Mutating a minibinder against a RimJ/RimL family acetyltransferase

The target, a RimJ/RimL family protein N-acetyltransferase from Actinomycetes: MSAGPPPTALVVPRLLHPPVLLRAFTPADVGAVCEAAADPYVVATTTVPADPDDAALLAFVARQHERSRRGSGWSLAVADEATDRCVGQVGLWPAGDGRATVGYWTVPSARGRGYATAALRAVTGWAVLVPGVDRLELAVEPWNAASLAVGAAAGFRRTALVPGYLEVDGVRRDMVVLERAPG

The starting 67-residue binder: DRVFELPDEVAEKLSRLHERDPEFVRQLFRVLAEQGGRVFHVDRDGRLVPATNTRPYRITPDGIRAE

Predicted starting complex, target first:
Amino acid sequence: MSAGPPPTALVVPRLLHPPVLLRAFTPADVGAVCEAAADPYVVATTTVPADPDDAALLAFVARQHERSRRGSGWSLAVADEATDRCVGQVGLWPAGDGRATVGYWTVPSARGRGYATAALRAVTGWAVLVPGVDRLELAVEPWNAASLAVGAAAGFRRTALVPGYLEVDGVRRDMVVLERAPG
Amino acid sequence: DRVFELPDEVAEKLSRLHERDPEFVRQLFRVLAEQGGRVFHVDRDGRLVPATNTRPYRITPDGIRAE
């Protein structure tokens, strides 16, 4: 079939998984992006901009929509289910060879409340709808006990320590790779 | 009225998830309906395209079964 472009504009799901709601980012979420930008590690490891002005905050929102529009994966706002306030982000990005990567951040003021774990659980269930993806991977620096605990609580298990796996602020970092199947 | 064209592997995974969390699976089917009733897989060029090798499956309160 050579007609028309493939369906590159993915439906961005709205998924309730208490205490979170996963949904598309909106311009109302820029406050959460701004709070996340106050954490240098979030800035160093994600596309959250350093010291953002209003235009940079809105560009972040647009970039998340663009990932789904291009068909490269999902980047979802993690909102508190009761208030609809954005408290973070979770993403799922197919990577070939049966693999998809996942990642998340939580704003500093909302950490330690189970939001990230619930978001990861929801997105791993969502991944069932992507045939040919058998393995979800989360990469976490070994010192990052909080993220390792979140991954474990979401059913990921450590499968590797990969030296120099990712570059963060110009420095190659070792990463623990955690994996699970969709489900 | 709830028939979807699914690859067998997706239907199998949905059945297992349904045993654990039937309400979440109902949400997944709602999103599938919004996608025109089809799932998407990654092709060789990295693009998400409708999956092939699908069969009709019916969604019931008791689970997912082949038509």

The site is largely nonpolar, spanning the target's helix around A122 to L129, the following loop with P131, and an N-terminal stretch from L10 to L16. The binder's first helix lies against target V128 and L129, its second against L15, G125 and W126, and its strands reach L10, P94 and P131. All structures and binding outcomes here are computer predictions, not measurements.

1. The mutations are E to M at position 9, D to L at 21, L to S at 32 and A to Y at 51. Predicted affinity falls sharply. Binder E9 originally touches target P131 and hydrogen-bonds to the G132 backbone, while the other positions make little contact. The variant cannot be placed reliably, so the cause stays unclear and the starting design is kept.

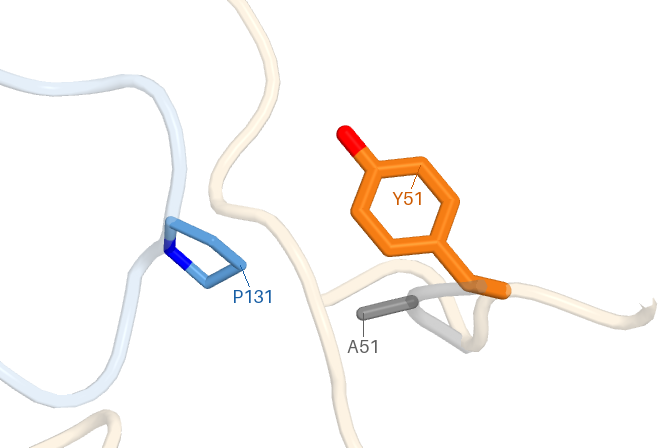
A51Y near target P131, with the variant laid onto the earlier pose, the old side chain gray, the new one orange and the target blue. Each close-up shows one of several predicted models, with close polar atoms joined by dashes; the discussion ignores those that don't recur across predictions.

2. H to Y at position 41 is predicted to be neutral. Either ring rests against target P131, so the larger one seems to add nothing. H41 stays.

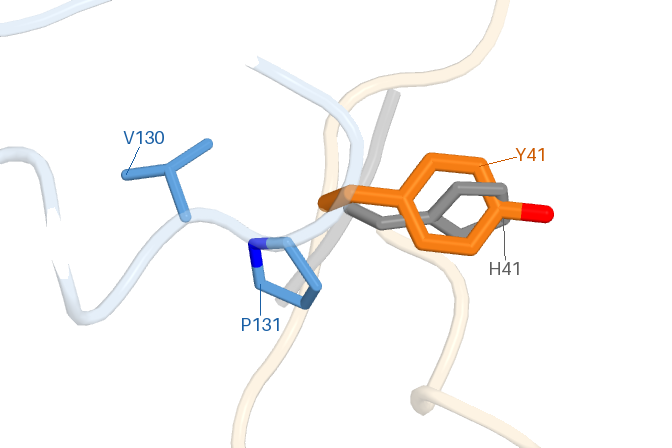
H41Y beside target V130 and P131.

3. With F to D at position 24, the design is expected to be a much weaker binder. The phenylalanine covers target L15, A122 and G125, whereas aspartate only grazes H17. A short, charged side chain is probably a poor cover for this nonpolar patch, and F24 is kept.

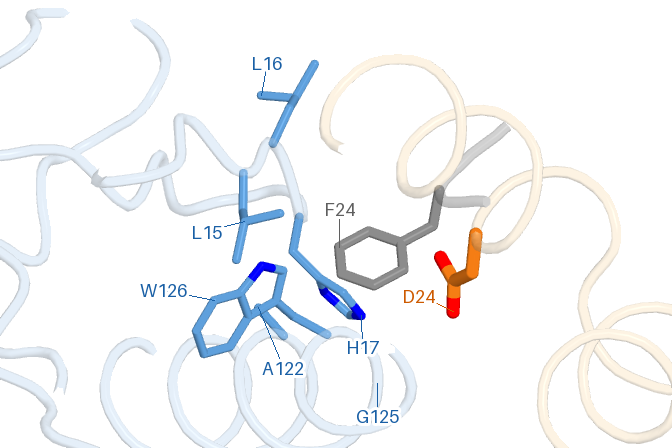
F24D with target L15, H17, A122 and G125.

4. This trial combines P to Y at position 7, D to H at 21, Q to T at 27 and L to F at 32. Predicted affinity is far lower. In the starting design, binder P7 touches target P131, and Q27 lies along L15 and L16, hydrogen-bonding to the L16 backbone. Threonine may be too short for that bond, but without a dependable pose this is a guess. The set is dropped.

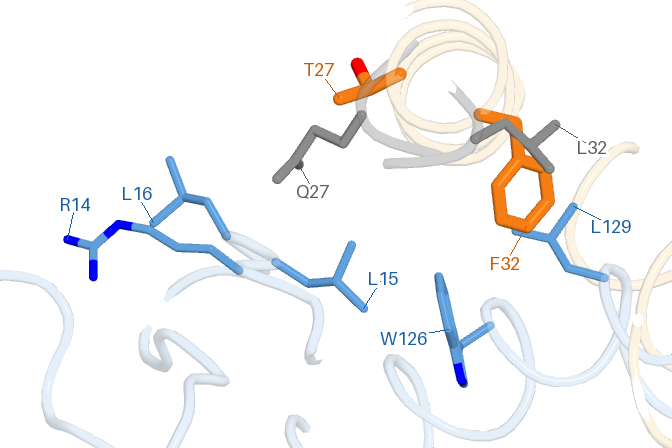
Q27T and L32F near target L15, L16 and L129, with the variant laid onto the earlier pose.

5. Together, D to R at position 21, F to Q at 24, R to L at 47 and P to L at 50 are predicted to be strongly deleterious. Glutamine only skims the patch the ring covered, and binder R20 loses its hydrogen bond to the target G183 backbone. The other mutated positions hardly meet the target before or after. Trial 3 makes the loss of F24 the likeliest cause, and none of these is kept.

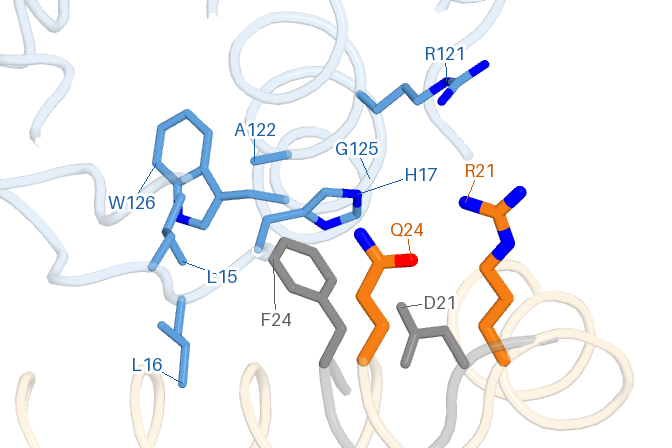
F24Q and D21R near target H17, A122 and G125.

6. Next come P to R at position 7, F to Y at 24 and L to M at 48. Predicted affinity falls. Binder R7 still touches target P131, Y24 keeps the old ring's contacts and adds a hydrogen bond to the A122 backbone, and M48 trades G71 for W74, P94 and V130. However, binder E9 lets go of the target and L28 leaves L129, which may outweigh the gains. The set is discarded.

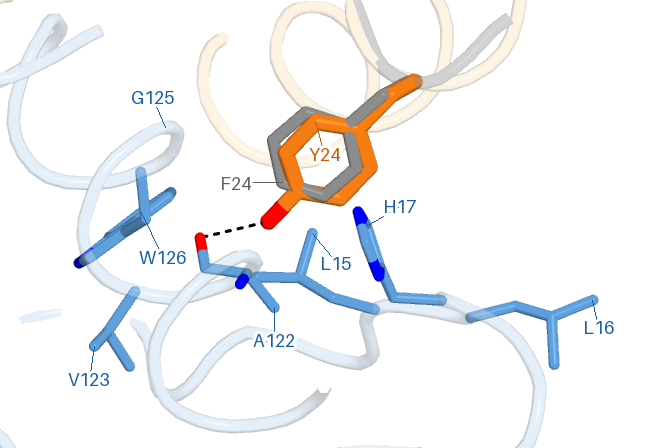
F24Y against target L15, H17, A122 and G125.

7. L to A at position 32 is expected to give a weaker binder. Neither side chain touches the target consistently, so the effect may be indirect, perhaps through the packing of the binder's own second helix. L32 stays.

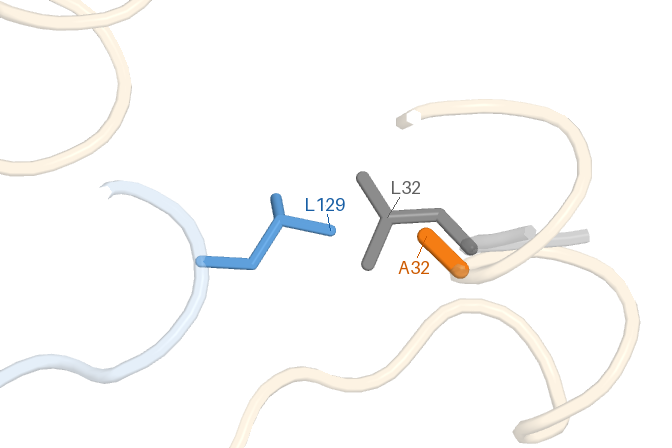
L32A near target L129.

8. The mutations are Q to M at position 27, E to M at 34, F to M at 40 and P to T at 50. Predicted affinity is lower. Binder M27 keeps target L15 but loses L16, and its side chain cannot replace the glutamine's hydrogen bond. M40 picks up target T8, while binder P7 and E9 lose P131. These losses could explain the result, though no mutation is isolated. None is carried forward.

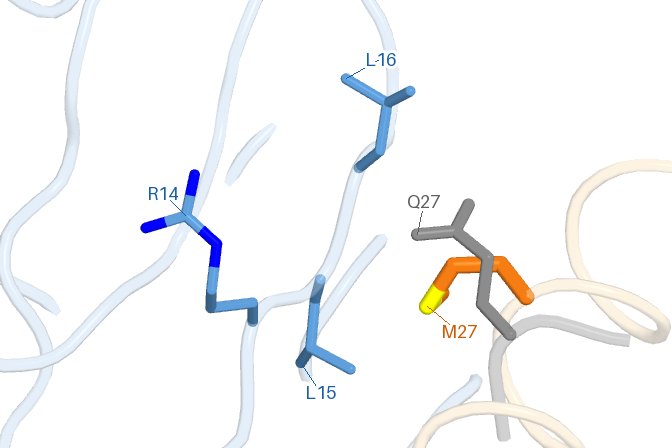
Q27M beside target R14, L15 and L16.

9. L to Y at position 32 is predicted to be deleterious. Tyrosine makes no lasting target contact either. Since both a smaller and a larger residue do worse, leucine probably fits the binder's own packing, and it is retained.

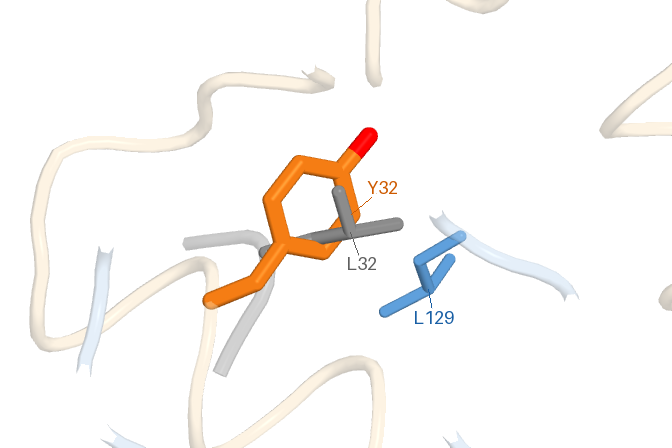
L32Y near target L129.

10. With E to F at position 9, K to W at 13, H to F at 41 and L to W at 48, predicted affinity falls. The rings at 13, 41 and 48 all reach more of the target, with W48 meeting W74, P94 and V130. Yet binder F9 loses the target, and W13 lacks the lysine's hydrogen bond to the target V133 backbone. Added bulk may not repay the lost polar contacts, and the set is dropped.

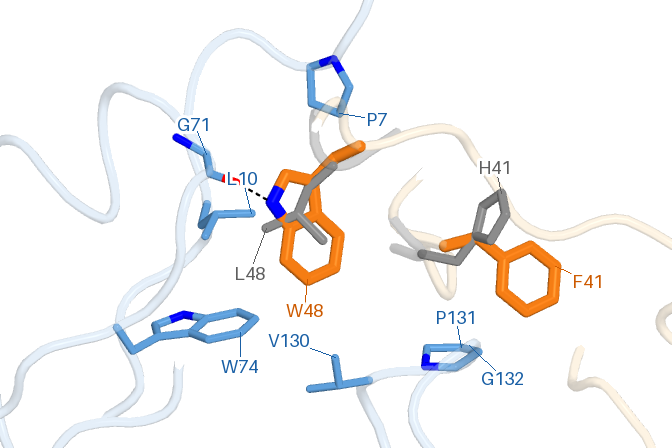
L48W and H41F with target L10, W74, P131 and G132.

11. V to A at position 31 is predicted to be beneficial. Valine touches target P13 and W126, whereas alanine touches L15 and W126. Binder L28 also gains target L15 and G125, and F24 gains H17, although E9 loses its hydrogen bond. The smaller side chain probably lets the second helix settle more snugly. This becomes the best design so far.

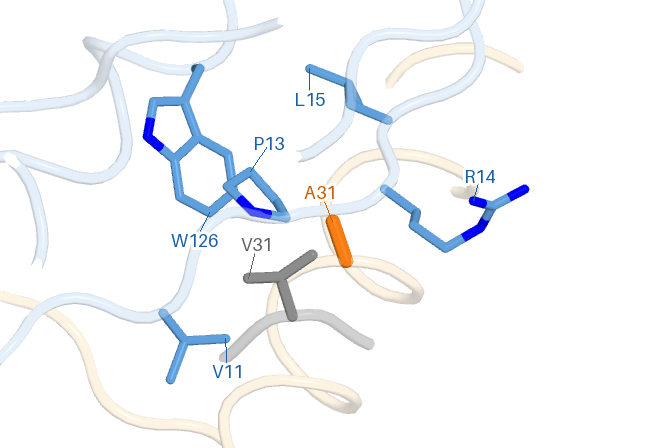
V31A among target P13, L15 and W126.

12. On that background come Q to N at position 35, F to Y at 40 and V to A at 42. Predicted affinity rises. Binder Y40 extends from target L10 to T8 and W74. A42 keeps P94 and a backbone hydrogen bond with P131 while adding G132, and N35 keeps V11 but gives up W126. Binder R44 also gains a backbone bond with target D97. The strand seems better seated, though the credit cannot be divided. All three are carried forward.

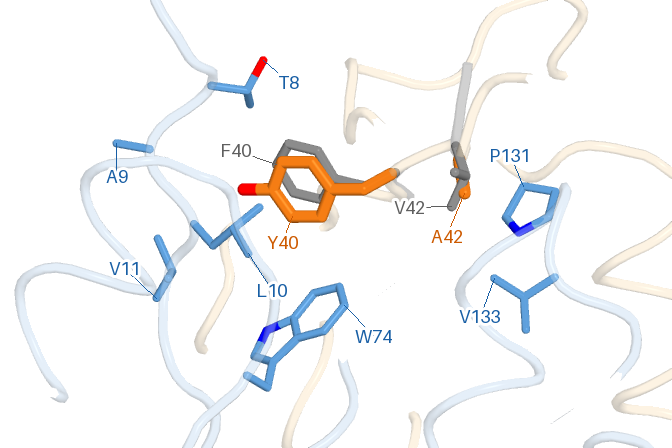
F40Y and V42A with target T8, L10, W74 and P131.

13. This trial brings E to D at position 5, E to R at 9 and K to R at 13. Predicted affinity is essentially unchanged. Both arginines form salt bridges with target D134. Where lysine only leaned on target V128, R13 also hydrogen-bonds to the backbone of A127, V128, V130 and V133. Position 5 stays off the interface. The contacts do not explain the lack of gain, and the set is not kept.

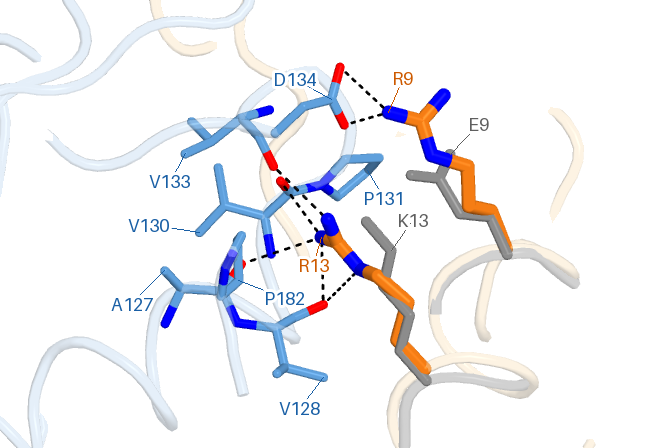
K13R and E9R near target A127, V128, V133 and D134.

14. With L to K at position 28, A to M at 42 and D to N at 43, the design is expected to be a far weaker binder. Leucine touches target L15, G125 and W126, but lysine keeps only G125. Binder M42 spreads toward target G96 and R99, and position 43 changes little. A charge in the nonpolar center is the likeliest problem, though it is not tested alone. The set is discarded.

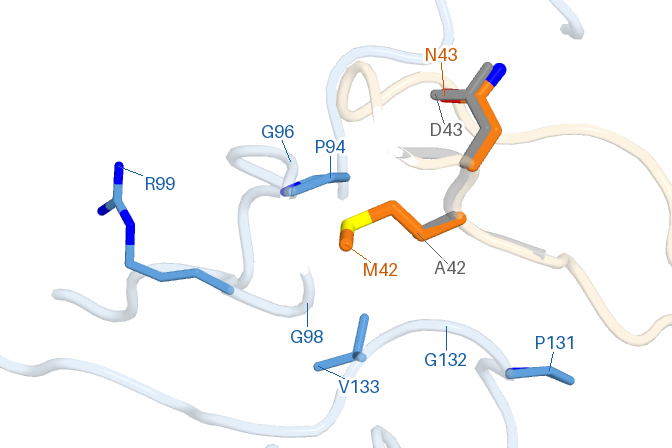
A42M and D43N near target P94, G96, R99 and P131.

15. R to Q at position 38, H to N at 41 and V to T at 49 are together predicted to be neutral. Binder Q38 loses a faint contact with target V11, N41 still meets P131, and T49 brushes T8 as valine did. These positions appear tolerant, and the best design so far stands.

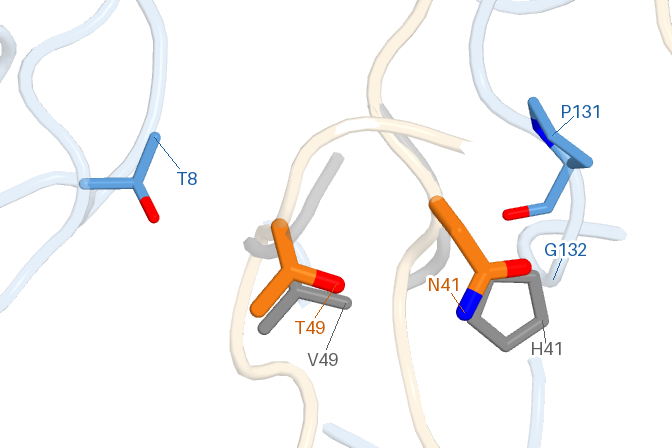
H41N and V49T with target T8, P131 and G132.

16. The mutations are K to R at position 13, R to E at 30, E to H at 34 and V to I at 39. Predicted affinity is higher. Binder R13 again bonds to the backbone where the target helix ends, a natural place for a positive charge. H34 turns a faint contact with target R14 into a steady one, I39 adds L129 to P131, and position 30 stays clear of the target. R13 made those bonds in neutral trial 13 too, so it cannot simply take the credit. All four are kept.

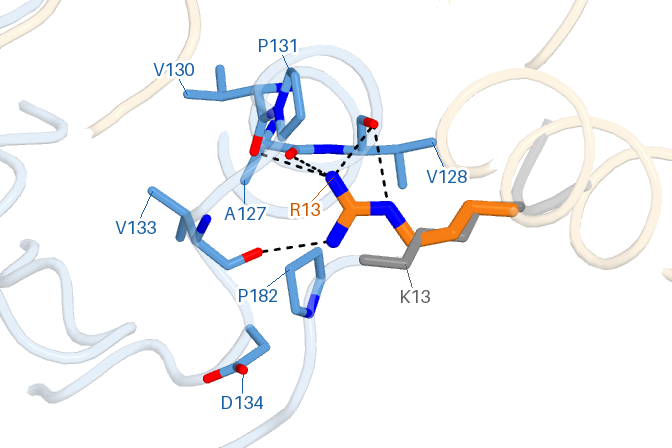
K13R with target A127, V128, V130 and V133.

17. Here the mutations are F to Y at position 24, L to D at 28, R to Q at 44 and L to R at 48. Predicted affinity falls steeply. Beforehand, binder L28 sits among target L15, G125, W126 and L129, and L48 against L10, W74 and P94. Charges probably suit neither spot, but the variant has no trustworthy pose to confirm this. It is dropped.

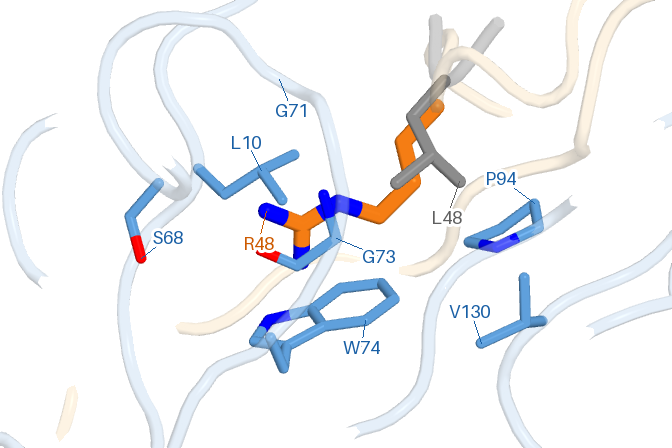
L48R near target L10, W74 and P94, with the variant laid onto the earlier pose.

The best design overall comes from trial 16 and carries the mutations of trials 11, 12 and 16. It has a confidently modelled interface and is expected to be a much stronger binder than the start.

Its sequence: DRVFELPDEVAERLSRLHERDPEFVRQLFEALAHNGGRIYHADRDGRLVPATNTRPYRITPDGIRAE

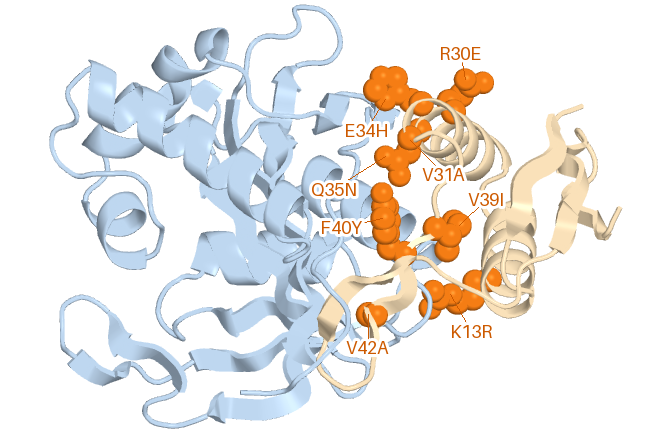
The final complex, with the target pale blue, the binder pale orange and side chains that differ from the start as orange spheres.

The predictions favor a nonpolar face on the binder's second helix: phenylalanine at 24 over target A122 and G125, leucine at 28 against L15, W126 and L129, a small alanine at 31, and leucine retained at 32. On the first helix, binder V10 and L14 cover target L129, while R13 bonds to the backbone at the end of the target helix. On the strands, the favored design has binder I39 at target L129 and P131, Y40 and L48 at L10 and W74, and A42 at P94, although these are never varied singly. Binder position 41 accepts several side chains.

The predictions argue most clearly against aspartate at binder position 24 and alanine or tyrosine at 32. On evidence from combined mutations, they also disfavor charges at 28 or 48, replacing Q27, and adding several large rings at once. Close fit appears to matter more than extra contacts.